# Shaping a nanobody against a Bryobacterales cupin

This site on a cupin from Bryobacterales mixes hydrophobic side chains, positive charges and loops with accessible backbone. A binder has to cover the nonpolar surface while compensating any polar groups it cuts off from water.

Target sequence: MSEIIVRNLLEHGQVPESSILSSTLQNDEFSKFILFRFAAGQELSAHTAPFPATLYFVSGDADLRLGDEQHQAAPGTWAYMPANLVHGIKARTEVVMLLTMLKGAKSGA

Starting nanobody (VHH): QVQLQESGGGLVQAGGSLRLSCAASGSTLSKYSITWYRQAPGKQREWVATMFPYGDTVYASSVEGRFTLSRDNAKNTVYLQMNSLKPEDTAVYYCNLPDYKGEYWGQGTQVTVSS

Backbone model:
């Protein structure tokens, strides 16, 4: 069983000057939690995850593409993605985002 | 055009190791997720491991602890280091690069693990 973790994600530390930082907050057989910090203008291009996942935007504004859908993300935006959905994120400002991967769910074919 | 080329397969005894390569042209691999799949004769294609553009990795439970992904950005290549190989790892291994309008596959490389 993993340790108990309590974090205030508004106290996320320094956003990088010109890159994307990812920090694993927790990882076990059931789930993986990653905190992303994007400098303005940084982008994660088209990619997939083999598990269902959620995105939660803690701060900042981003362009979010989920399959064929385009969304503008802002603080409080929460998104659910089925496994293998192609998606991308482009930060318009500095962005802090929480990714949760839900392991154990079978990939949708 | 994006093209993917797998290499590094072969015949190896159980307990042995191989390193597979997925080299790309027409795209910068580090901007995308790269996924390894495998397919044994008569079976459905099976997800093996994914490297995310931010460098993190996830593995199927059947290979976790034995297989390791790495990336060489200068060579635009992702590697799959396969250790402690078992006969059930025998398959054609494919790398895959997703895109919004489809996905790209290599032609595959055969891995055969003898008992």
């Amino acid at each position: 069983m993993s340790e108990i973790i309590v974090r205030n994600l508004l106290e996320h530390g320094q956003v990088p000057e010109s890159s994307i930082l990812s920090s694993t907050l927790q990882n076990d057989e059931f789930s993986k939690f990653i905190l992303f910090r994007f400098a303005a203008g940084q982008e994660l291009s088209a990619h997939t995850a083999p598990f269902p996942a959620t995105l939660y935007f803690v701060s900042g504004d981003a362009d979010l593409r989920l399959g064929d859908e385009q969304h503008q993300a802002a603080p409080g935006t929460w998104a659910y993605m089925p496994a293998n959905l192609v998606h991308g994120i482009k930060a318009r400002t500095e962005v802090v985002m929480l990714l949760t991967m839900l392991k154990g769910a079978k990939s949708g074919a | 055009q994006v093209q993917l080329q797998e290499s590094g397969g072969g015949l190896v005894q159980a307990g042995g190791s191989l390193r597979l390569s997925c080299a790309a042209s027409g795209s910068t691999l580090s901007k995308y997720s790269i996924t390894w799949y495998r397919q044994a004769p008569g079976k459905q294609r099976e997800w093996v491991a994914t490297m995310f553009p931010y460098g993190d990795t996830v593995y199927a439970s059947s290979v976790e602890g034995r297989f390791t992904l790495s990336r060489d950005n200068a060579k635009n290549t992702v590697y799959l280091q396969m250790n402690s190989l078992k006969p059930e790892d025998t398959a054609v291994y494919y790398c895959n690069l997703p895109d919004y309008k489809g996905e790209y596959w290599g032609q595959g490389t055969q891995v055969t693990v003898s008992s």

However believable they look, the structures and binding outcomes here are computed, and none is measured. Each candidate is made from and compared with the reference, the best design so far. Numbering is sequential along each chain rather than by an antibody scheme, and CDR1, CDR2 and CDR3 are the nanobody's binding loops.

## CDR1 and CDR2

What does Y32H, a smaller ring in CDR1, do?

Result: Predicted affinity rises, and this candidate becomes the reference. The tyrosine rests against target S45 and A46, whereas histidine hydrogen-bonds to the A46 backbone. That directed bond plausibly suits the loop better than surface contact alone.

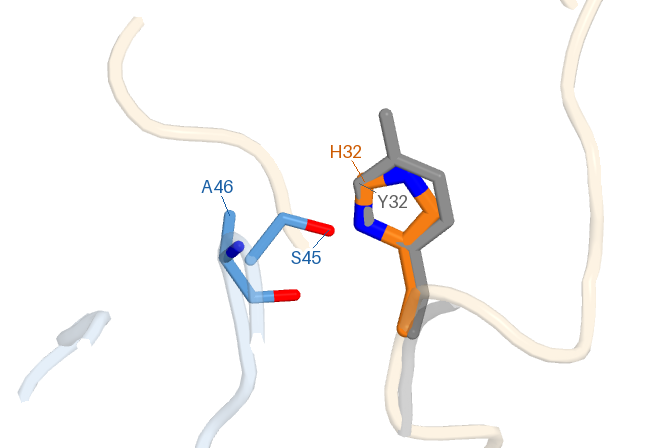
Y32H beside target S45 and A46, with the old side chain gray, the new one orange and target residues blue. In every panel, a dashed line is a polar contact in that particular model; the discussion ignores those that don't recur across predictions.

What happens when F52Y adds a hydroxyl in CDR2?

Result: The candidate scores far below the reference. The ring keeps target A49 and M101 but trades P50 for H47, and binder T50 also loses target P50. With these neighbours, the hydroxyl may shift CDR2 away from the proline.

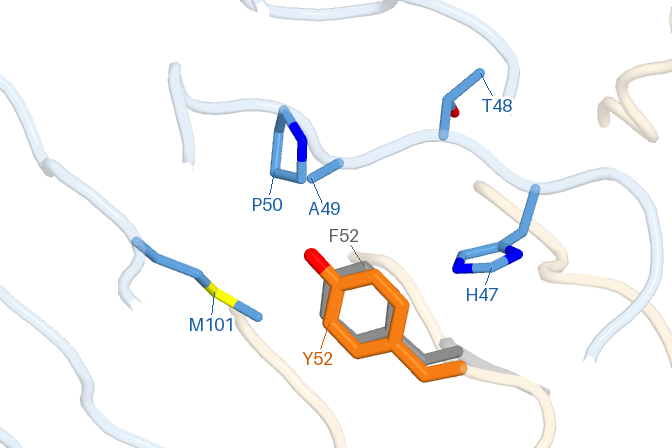
F52Y with target H47, A49, P50 and M101.

How does S33N, an amide in CDR1, fare?

Result: Predicted affinity falls sharply. Asparagine, like serine, touches target H47 and bonds to the T48 backbone. Nearby, however, the bond to target A46 passes from binder H32 to Y100, while binder T50 and F52 lose target P50 and A49, respectively. The extra bulk seems to unsettle its surroundings.

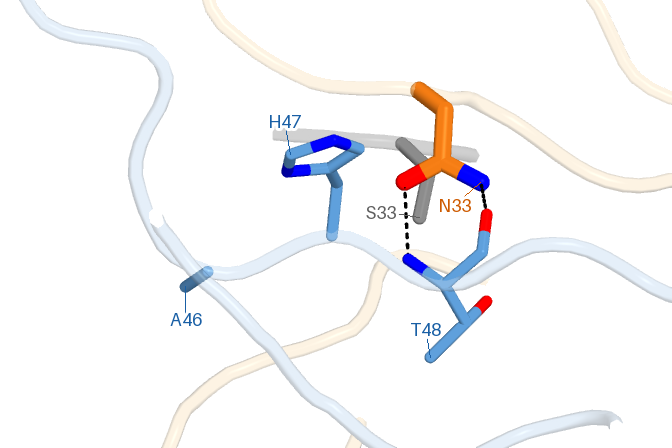
S33N with target A46, H47 and T48.

What if V58D puts a negative charge in CDR2?

Result: It is inferior by the score. Valine lies against target P50 and F51. Aspartate keeps F51 and forms salt bridges with target K32 and K103, but both it and binder T50 lose the proline. In this setting, the charge pairs apparently do not repay the lost packing.

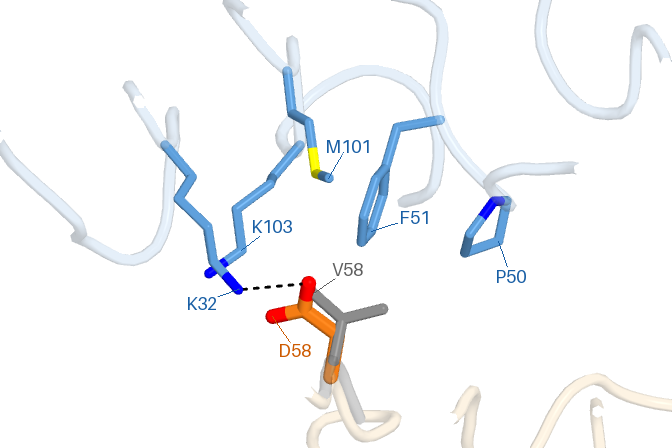
V58D with target K32, P50, F51 and K103.

## Across the binding loops

How does S33D in CDR1 combine with D99S and Y100V in CDR3?

Result: The candidate scores far below the reference and cannot be placed reliably on the target. In the reference, binder S33 bonds to target T48, D99 only grazes the surface, and Y100 covers target A46, R65, V86 and H87 while bonding to the G88 backbone. Replacing S33 or Y100 is a likely cost, though the effects cannot be separated.

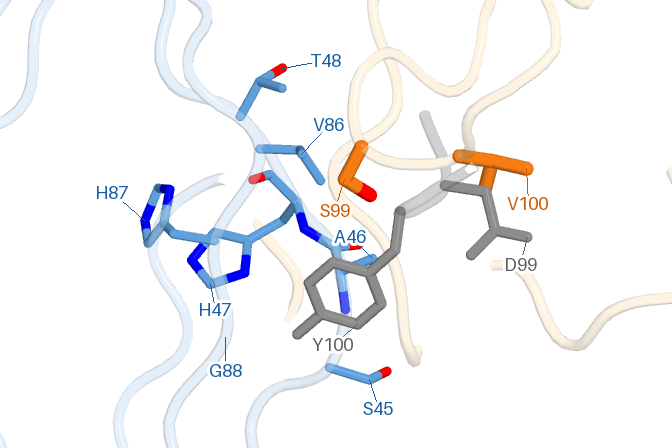
Y100V and D99S, laid onto the earlier design's pose, with target A46, V86, H87 and G88.

What comes of T50I, a more hydrophobic side chain in CDR2?

Result: There is a large fall in predicted affinity. Threonine contacts target P50, but isoleucine meets A49 instead, and binder F52 and V58 lose the proline too. The larger side chain may wedge this cluster apart.

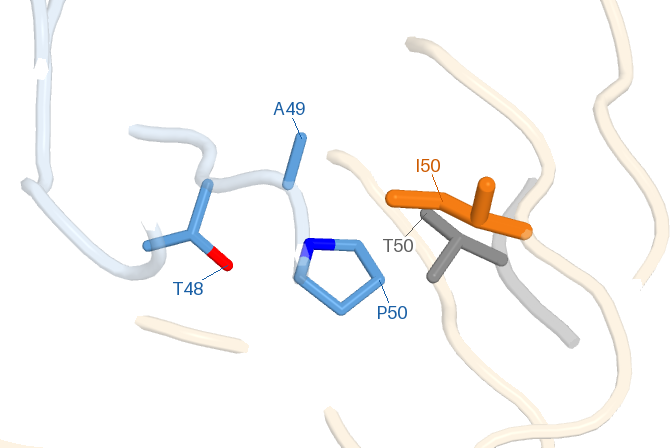
T50I with target T48, A49 and P50.

What does lengthening a CDR2 acid with D56E do?

Result: The candidate scores below the reference. Glutamate retains the salt bridge to target K32, adds a hydrogen bond to T24 and touches I34. These contacts do not explain the decline, although ordering a more flexible side chain could carry a cost.

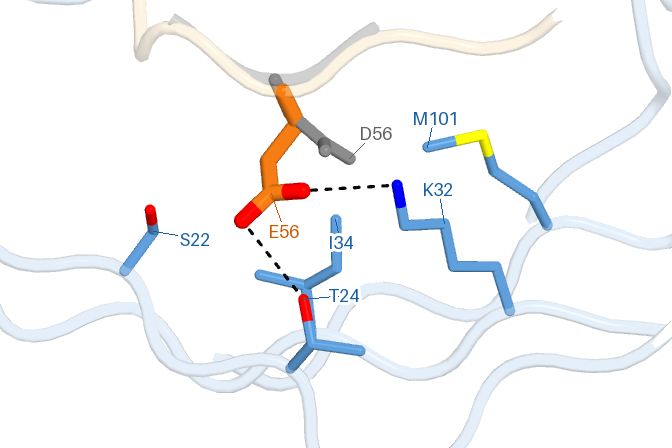
D56E with target T24, K32 and I34.

How does CDR3 respond to P98T?

Result: This candidate is superior by the score and becomes the reference. Proline contacts target H47 and T48, and threonine keeps only T48. Binder H32 now also leans on target A46, binder S33 shifts its packing from target H47 to T48, and binder P53 loses target L44. Releasing proline's backbone constraint may let neighbouring CDR1 settle more comfortably.

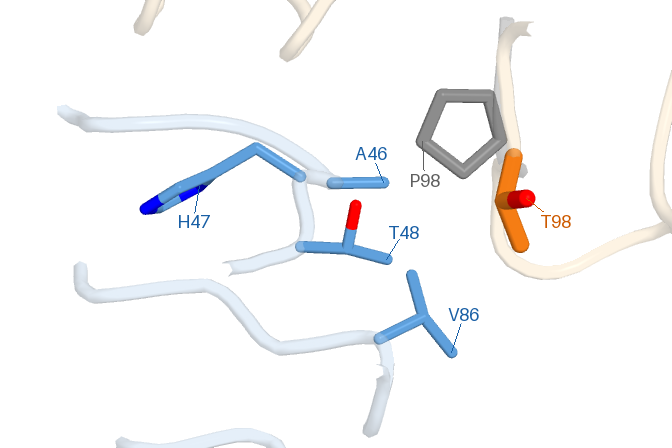
P98T with target A46, H47, T48 and V86.

## CDR2 and the target's strands

What follows from Y54W and D56H in CDR2, together with Y100G in CDR3?

Result: Predicted affinity falls steeply. Tryptophan keeps target F36 and L44 and adds H47, while histidine exchanges the target K32 salt bridge for contact with I34. Glycine leaves the tyrosine's patch almost bare, and binder H32 loses target A46. New framework contacts, from binder S61 and E64 to target E29 and N27, suggest a shifted pose. No single mutation can be blamed.

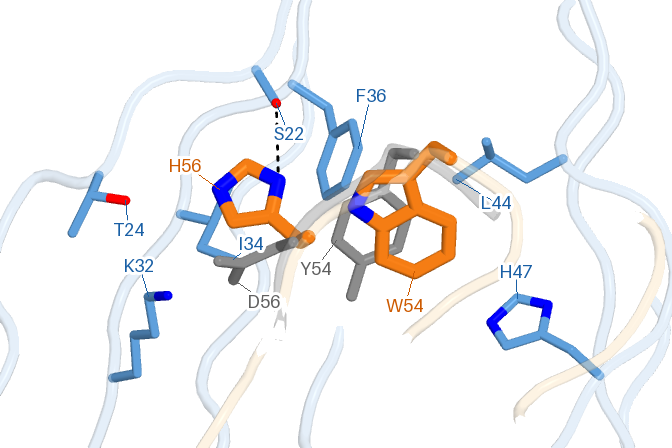
Y54W and D56H with target K32, I34, F36, L44 and H47.

What about S33Y in CDR1 with Y54F and D56N in CDR2?

Result: The combination is far inferior by the score, and its binding geometry is too uncertain to read. It enlarges the serine that bonds to target T48, removes a hydroxyl from the ring beside F36 and L44, and neutralizes the partner of K32. Crowding and lost charge are both possible causes.

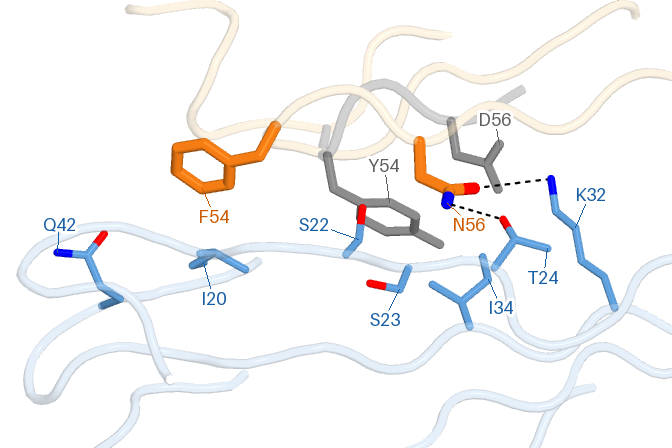
Y54F and D56N with target S22, T24, K32 and I34.

How do F52Y, Y54W and V58D behave together in CDR2?

Result: Predicted affinity rises, and all three mutations enter the reference. Binder W54 reaches beyond target F36 and L44 to S22, I34, L99 and M101, a mostly hydrophobic surface suited to a broad indole ring. Binder Y52 holds target A49, P50 and M101, while binder D58 gives up P50, keeps F51 and pairs with K32 and K103. Binder T98 also gains target V86.

F52Y and V58D each score below an earlier reference when made alone, so context appears to matter. W54 may seat the loop in a way that accommodates them, but no candidate isolates it, and P98T is now present too.

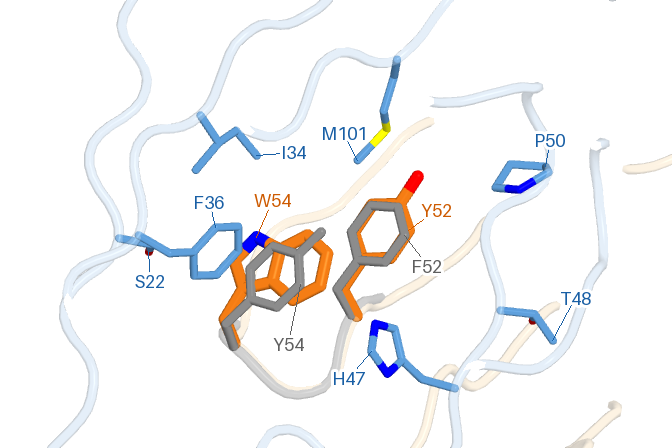
Y54W and F52Y with target S22, I34, F36, P50 and M101.

What does D56Y, an aromatic in place of the CDR2 acid, bring?

Result: It scores far below the reference. Tyrosine hydrogen-bonds to target K32 and lies along K32 and I34, but the salt bridge disappears, as does binder T57's backbone bond to that lysine. Binder Y52 and W54 lose target P50 and I34, respectively. The short acid probably helps position the whole loop.

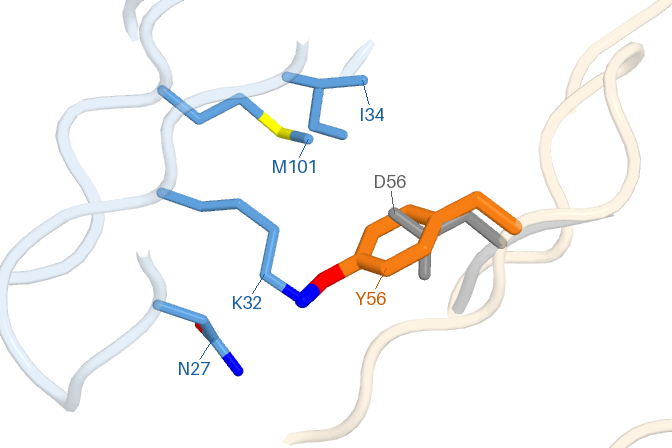
D56Y with target N27, K32, I34 and M101.

## CDR3, CDR1 and the target's loops

How does Y100W in CDR3 fare alongside W54V and D56Y in CDR2?

Result: Predicted affinity falls a long way. Binder W100 covers much the same patch as tyrosine but lacks the hydrogen bond to target G88. Valine reaches only target I20 and F36, and binder Y56 again forfeits the salt bridge. Since D56Y alone is already very costly, the share of the other mutations is unclear.

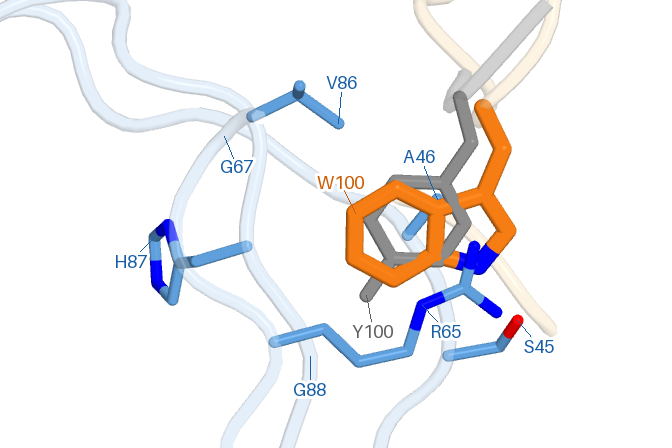
Y100W with target A46, R65, V86, H87 and G88.

What if T50R in CDR2 accompanies D99E and Y100T in CDR3?

Result: By the score, this candidate is far inferior. Arginine touches target A49 as well as P50, and binder position 99 stays peripheral. Binder T100 makes a backbone hydrogen bond with target R65 in place of the ring's broad contact, and binder H32 again loses target A46. The missing ring may contribute, but so may the new arginine.

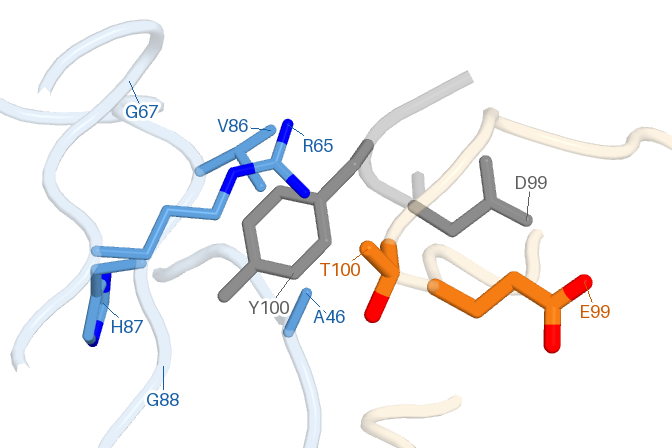
Y100T and D99E with target A46, R65, V86 and G88.

What does Y100R do on its own in CDR3?

Result: Predicted affinity falls. Arginine still contacts target A46 and R65 but loses V86, H87 and the G88 bond, and binder K31 loses its backbone bond to target S45. Reduced coverage and a positive charge close to target R65 are both plausible penalties.

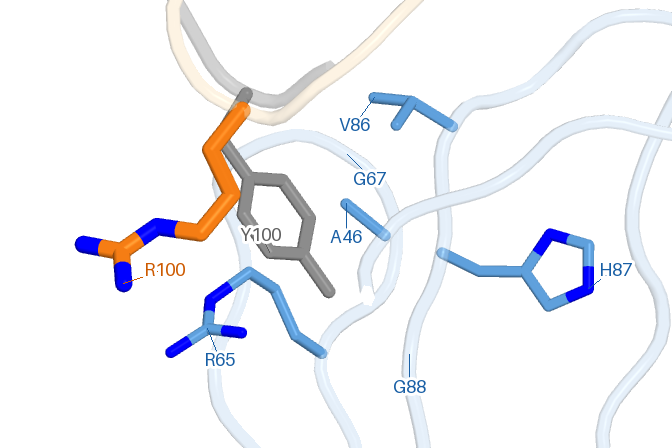
Y100R with target A46, R65, V86, H87 and G88.

How does CDR1 respond to an imidazole ring through S33H?

Result: The candidate scores far below the reference, with no dependable pose to inspect. Serine fits against target T48 and bonds to its backbone. Every replacement tried here is larger and belongs to a far inferior candidate, which suggests that space is tight.

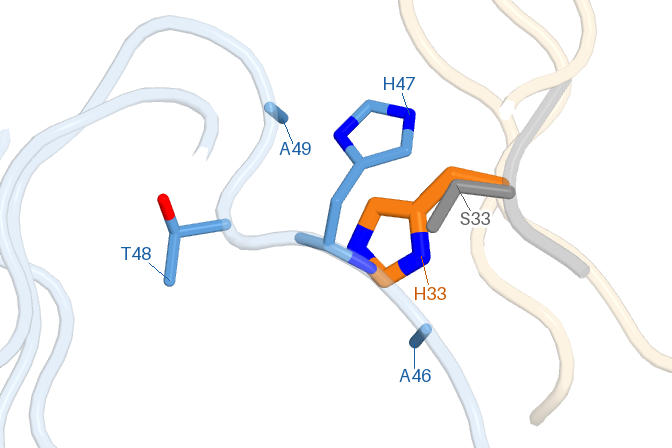
S33H with target A46, H47, T48 and A49.

## The whole interface

The best design carries Y32H, F52Y, Y54W, V58D and P98T. It scores far above the starting nanobody, and its interface is predicted with confidence.

Final sequence: QVQLQESGGGLVQAGGSLRLSCAASGSTLSKHSITWYRQAPGKQREWVATMYPWGDTDYASSVEGRFTLSRDNAKNTVYLQMNSLKPEDTAVYYCNLTDYKGEYWGQGTQVTVSS

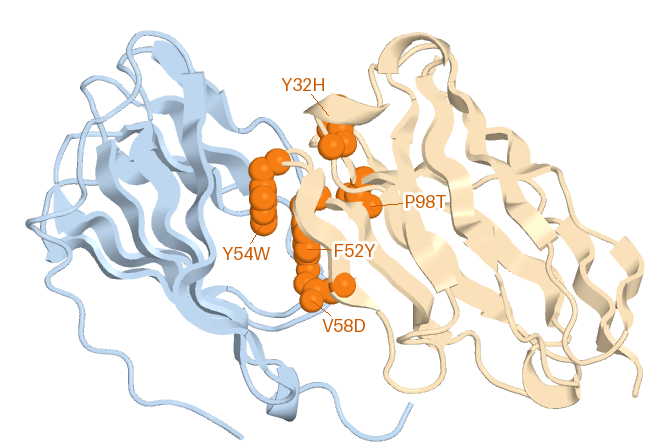
The final complex, with the target pale blue, the binder pale orange and side chains that differ from the start as orange spheres.

What does this target want from a binder?

Along the target loop from S45 to T48, the predictions favor compact polar side chains: binder H32 and S33 bonding to the backbone, with T98 alongside. Binder Y100 supplies both a ring over target V86 and H87 and a hydrogen bond to G88.

On the hydrophobic surface they favor aromatics, with binder W54 spanning the strands and binder W47 and Y52 joining the small T50 around target P50. Short acids at binder positions 56 and 58 meet target K32, and the latter also reaches K103. The support for Y52, W54 and D58 applies to them as a set.

The predictions argue against enlarging binder S33 or T50, lengthening or replacing D56, and giving up the Y100 ring, including for a positive charge near target R65. An added contact is best judged together with what its neighbours lose.